The target is protein NrdI from Wigglesworthia glossinidia brevipalpis.

Target sequence: MSVLVYFSSSSENTHRFVKKLCIPAKRIPLIDKKEFQIKSPYILVIPSYNNGILDTAVPHQVTNFLNTLHNKFFLKGVIGSGNKNFGVNFCIAGNIISKKYKVPLLYKFELLGTNKDVINVKNGINKFWKKLNLEKKNQNA

Starting minibinder sequence: MSENKTLEELVEFLKNEKDLDYVIENFDKIVSQLNKLILKHLEETDEEKIKKDKKDFEEVFELYGKFVSKAEKKEKKKEKKKDKKGGHN

Predicted structure:
Amino acid sequence: MSVLVYFSSSSENTHRFVKKLCIPAKRIPLIDKKEFQIKSPYILVIPSYNNGILDTAVPHQVTNFLNTLHNKFFLKGVIGSGNKNFGVNFCIAGNIISKKYKVPLLYKFELLGTNKDVINVKNGINKFWKKLNLEKKNQNA
Amino acid sequence: MSENKTLEELVEFLKNEKDLDYVIENFDKIVSQLNKLILKHLEETDEEKIKKDKKDFEEVFELYGKFVSKAEKKEKKKEKKKDKKGGHN
């Protein structure tokens, strides 16, 4: 059962970061328009696109994924990645999702992230799920 | 739909609401209310309230799953009728 859902573009930066977490994760497909359903609470890891311009900062694949009732309902947190060259629009896709769905923006990191980012995200995810006591339910088989 | 439901009121709403179209039309409000309640719960320190809230959240997730399953079946049945209608009727 997955506790992370993520999108990663051709740069693969977000994919490489999520792999470093060693946490079960599902990748939102680049090509397949048939959306998969998440049936348990999850955290979304999302990059920002197009220089952080609001209309196009959220990847279309993420927008489509969140259009289903299951995926929208079970979204409980978001982690943003971005490029600090975007200035005030750094990680704006994460902010957009956090505001629209009223979920916490748990962490922001740049590009591939650092080893410190990996440690901070792992600890933050664990703390978040422990407060909700949903970690045990996600681990049941 | 009220913006400031308690978690107990949200559970009660989902138990008693029978209009699938109403729930779907108000889905974003329902999710927003649930997520605001989760944010409030994350700051809660009373262990008995935390334990009760966790049970109520589980019930909301279960009740919602039933609504979504019914809505998906309704949408698939409509698509089959539309395909037959377009072909012969």

Nothing here has been measured at the bench, and every structure and outcome is a computed prediction.

The first round makes the replacement I24M in helix 2 of the binder, and predicted binding is unchanged. Ile24 has no consistent contact with the target, whereas the longer methionine reaches target Leu69. Contacts further along the helix are both gained and lost, and the starting design remains the incumbent, the best design so far.

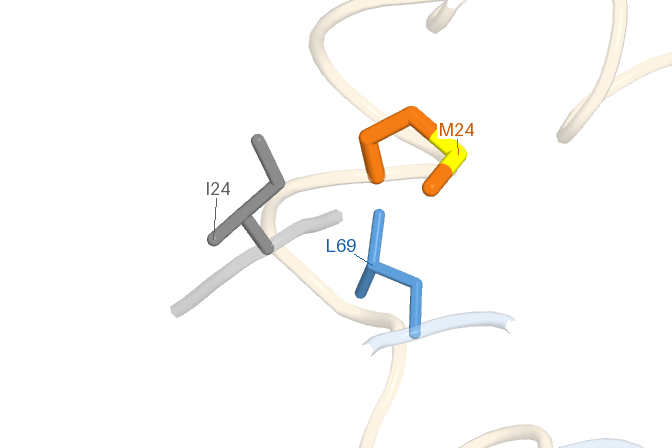
I24M beside target Leu69, with the old side chain in gray, the new one in orange and the target in blue. Throughout, dashed lines are the polar contacts of just the one model drawn; the description keeps to bonds found in a majority of the models.

K54M, in helix 3, ranks about level with the incumbent and is not kept. Lysine and methionine both rest against target Asn133, which suggests that this contact does not need a positive charge.

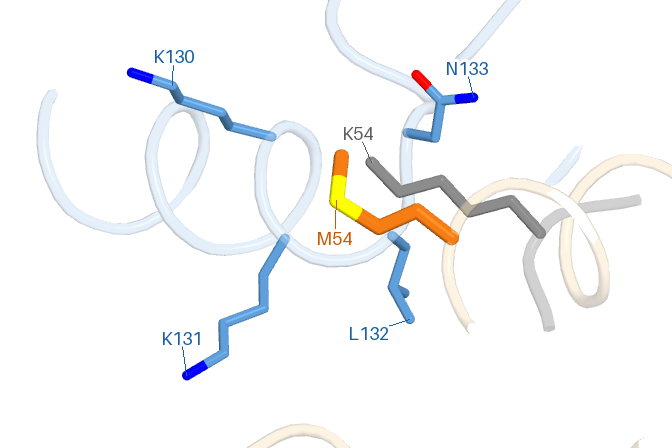
K54M with target Lys130, Lys131, Leu132 and Asn133.

With E58D, also in helix 3, computed binding goes down. Glu58 only grazes target Lys137, yet with the shorter aspartate the binder can no longer be placed reliably on the target. So faint a contact does not explain the result, and Glu58 stays.

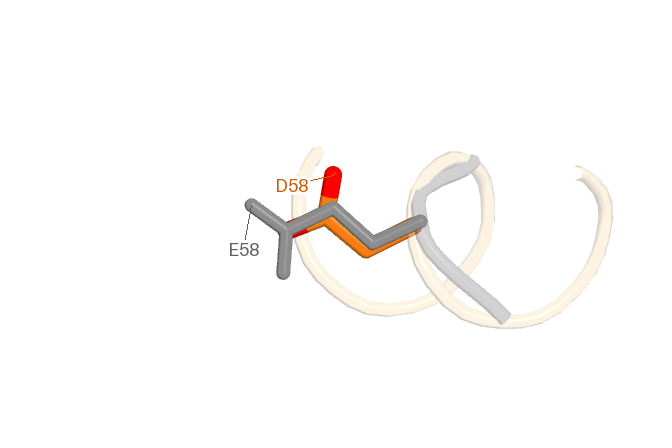
E58D, with the old binder overlaid on the new pose and no target residue near enough to draw.

The next round tries F27I in helix 2, with no appreciable predicted gain or loss. Phe27 lies against target Leu69, Lys72 and Phe73, and the smaller isoleucine keeps Leu69 and Phe73 while giving up Lys72. A nonpolar side chain appears sufficient here even without a ring, but the incumbent retains Phe27.

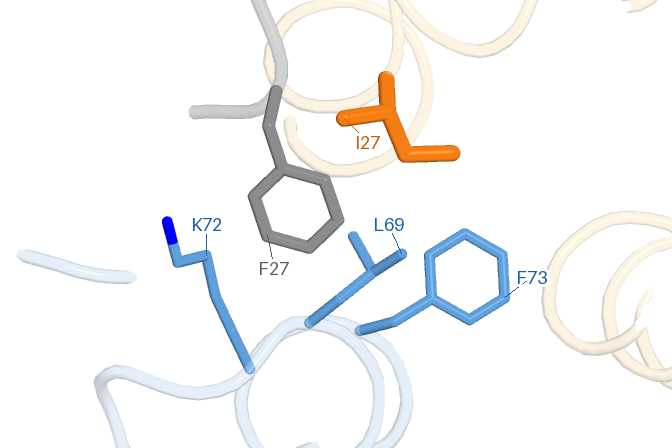
F27I with target Leu69, Lys72 and Phe73.

D28Y, one residue along, brings a large predicted loss and is discarded. Asp28 forms a salt bridge with target Lys72, which a bulky, neutral tyrosine cannot reproduce. Losing that charge pair is a plausible cause, although the variant's modelled position is too uncertain to show what the tyrosine does.

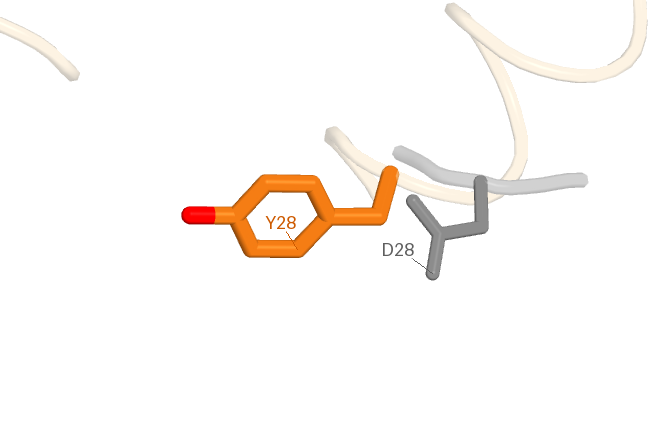
D28Y, with the old binder superimposed on the new pose and no target residue within drawing range.

N35Q, in helix 2, ranks far worse than the incumbent. Asn35 hydrogen bonds to target Lys76 and to the backbone of target Tyr101, while leaning on target Lys102. Glutamine carries the same amide one carbon further out, and the variant has no dependable binding arrangement. The site probably needs the shorter reach of asparagine, which is retained.

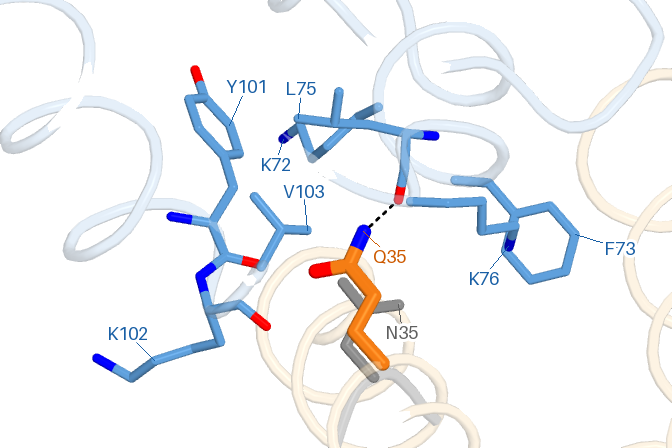
N35Q with target residues including Lys76, Tyr101 and Lys102.

Back at position 27, F27Y is expected to hurt binding. Tyrosine keeps the ring's contacts with target Leu69, Lys72 and Phe73 and adds hydrogen bonds to the backbone of Leu69 and Phe73. Among the shifts elsewhere, binder Val31 loses target Phe73 and binder Phe61 loses target Phe74. Since both phenylalanine and isoleucine are tolerated, the hydroxyl may be costly to bury or may disturb nearby packing. The replacement is dropped.

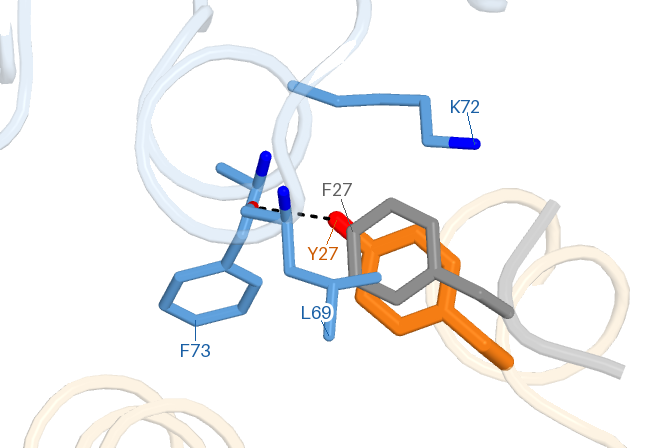
F27Y with target Leu69, Lys72 and Phe73.

Predicted binding is reduced by L39Y in helix 2. Leu39 sits against target Pro104, and tyrosine preserves this while hydrogen bonding to the backbone of target Lys102. However, the salt bridge from binder Asp28 disappears, Val31 leaves target Phe73, and Asn35 moves its backbone partner from target Tyr101 to Lys102. The larger ring seems to gain its bond at the expense of others along the helix, and Leu39 stays.

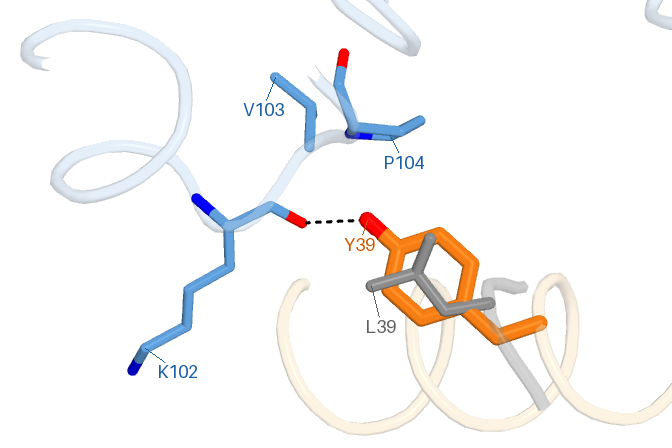
L39Y with target Lys102, Val103 and Pro104.

V68I, in helix 3, gives a slight predicted gain. Val68 touches target Leu69 and His70, and isoleucine, larger by one carbon, also reaches target Phe73. Fuller coverage of this largely hydrophobic patch is the likely reason, as no other contact is gained or lost. The variant becomes the incumbent.

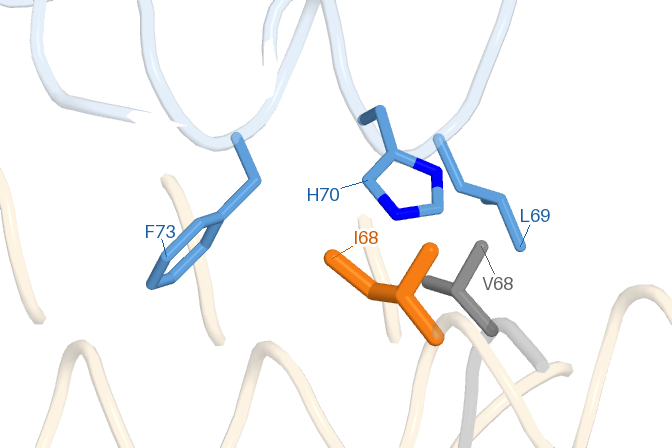
V68I with target Leu69, His70 and Phe73.

At the same position, I68L leaves computed binding about where it is. Leucine, like isoleucine, meets target Leu69, His70 and Phe73, although binder Leu39 loses touch with target Pro104. Size may matter more than branching here, and Ile68 is carried forward.

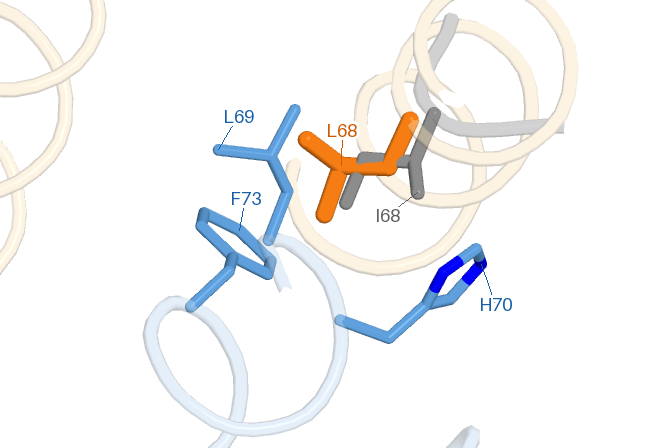
I68L with target Leu69, His70 and Phe73.

Another round applies E58D, now to the Ile68 incumbent, and predicted binding is unchanged. Here Glu58 only brushes target Asn133, while aspartate lies against target Lys136 and forms a salt bridge with it. The new charge pair brings no clear benefit, so Glu58 remains. The contacts do not explain why the same replacement ranks worse in the starting design.

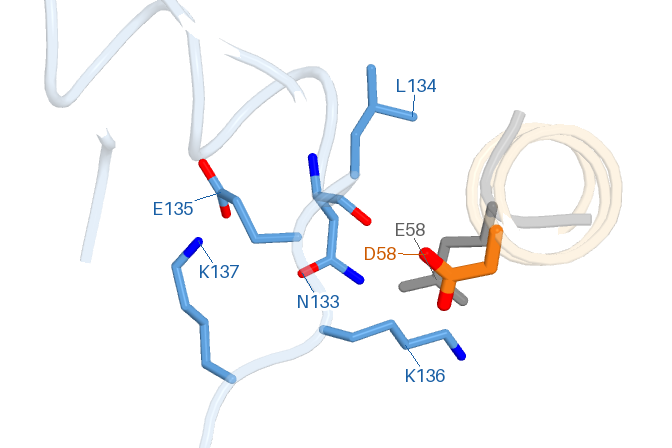
E58D with the target stretch from Asn133 to Lys137.

K54Q, in helix 3, is expected to help binding. In the incumbent, Lys54 hydrogen bonds to the backbone of target Lys130 and touches target Lys131 and Asn133. Glutamine bonds to the backbones of both Lys130 and Lys131 and rests on target Leu132 and Asn133, while binder Ile50 gains contact with Lys131. Methionine at this position makes no difference in the starting design, so the amide's hydrogen bonding is a likelier explanation than removal of the charge alone. Gln54 joins Ile68 in the incumbent.

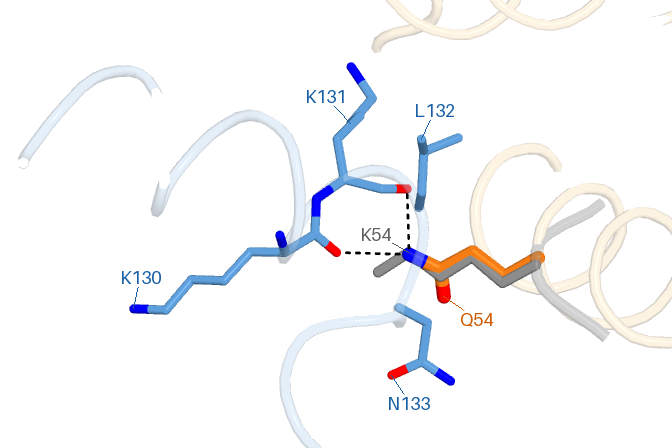
K54Q with target Lys130, Lys131, Leu132 and Asn133.

With Y64M, in helix 3, computed binding goes up sharply. Tyrosine and methionine both lie against target Phe73 and no other contact changes, so the contacts alone do not account for the gain. One possibility is that a flexible, nonpolar chain fits the target's ring better than a rigid ring bearing a hydroxyl. Met64 is carried forward.

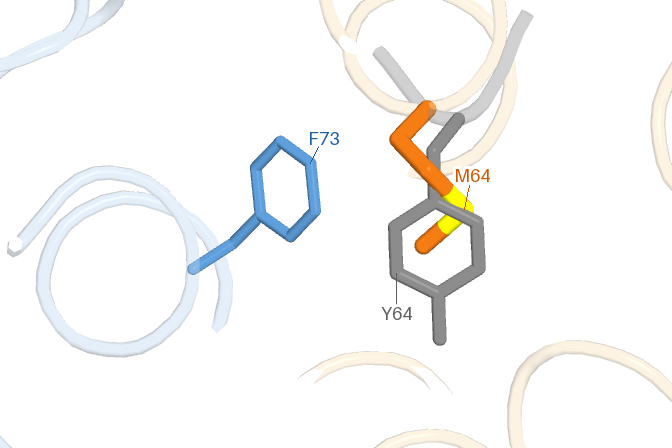
Y64M with target Phe73.

I68L, made on the incumbent that now holds Gln54 and Met64, ranks about the same. Leucine keeps target Leu69, His70 and Phe73 and adds Phe74. Meanwhile, binder Glu72 trades its hydrogen bonds to target Gln37 and His70 for a salt bridge with target Lys39, and comes close to the like charge of target Glu35. These changes may offset one another, and Ile68 stays.

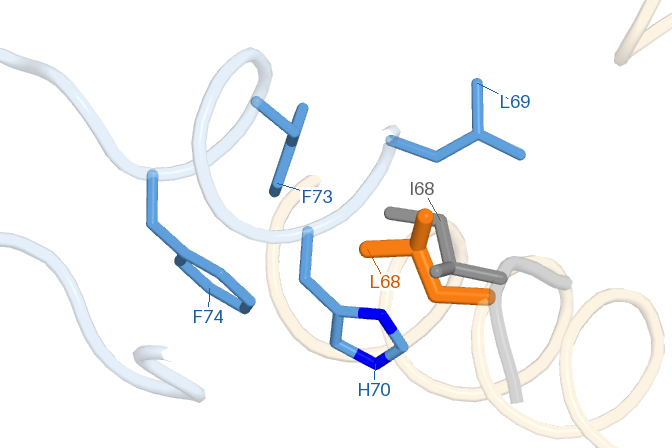
I68L with target Leu69, His70, Phe73 and Phe74.

The best design overall combines V68I, K54Q and Y64M. It ranks far better than the start, and its interface is predicted with confidence.

Final sequence: MSENKTLEELVEFLKNEKDLDYVIENFDKIVSQLNKLILKHLEETDEEKIKKDQKDFEEVFELMGKFISKAEKKEKKKEKKKDKKGGHN

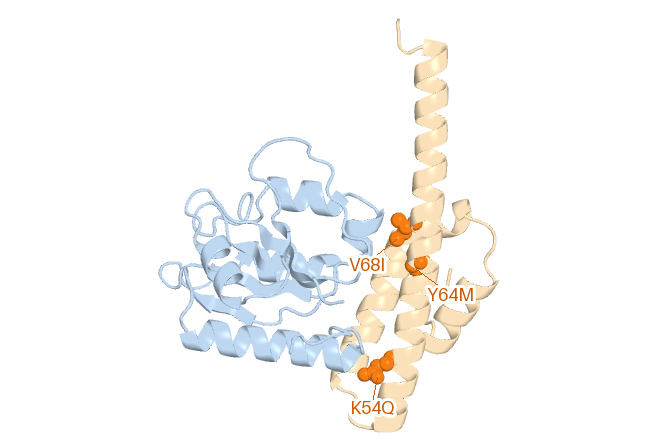
The whole final complex, with the target in pale blue, the binder in pale orange and the side chains that differ from the start as orange spheres.

The predictions favor a binder that covers target Leu69 and Phe73 with nonpolar side chains from helices 2 and 3. Binder Phe27, Val31, Leu34, Phe61, Met64 and Ile68 all converge on Phe73. Methionine is strongly preferred to tyrosine at position 64, isoleucine or leucine suits position 68, and phenylalanine or isoleucine suits position 27. Binder Ile38, Leu39, Leu42 and Phe57 extend the hydrophobic face over target Pro104, Phe128 and Leu132, although only Leu39 is varied among these.

Around that face, the predictions favor polar side chains of suitable reach: Asp28 paired with target Lys72, Asn35 bonded to target Lys76 and the Tyr101 backbone, and Gln54 bonded to the backbone of target Lys130 and Lys131. They disfavor lengthening Asn35 to glutamine and placing tyrosine at binder position 27, 28, 39 or 64, even where its hydroxyl finds a new hydrogen bond.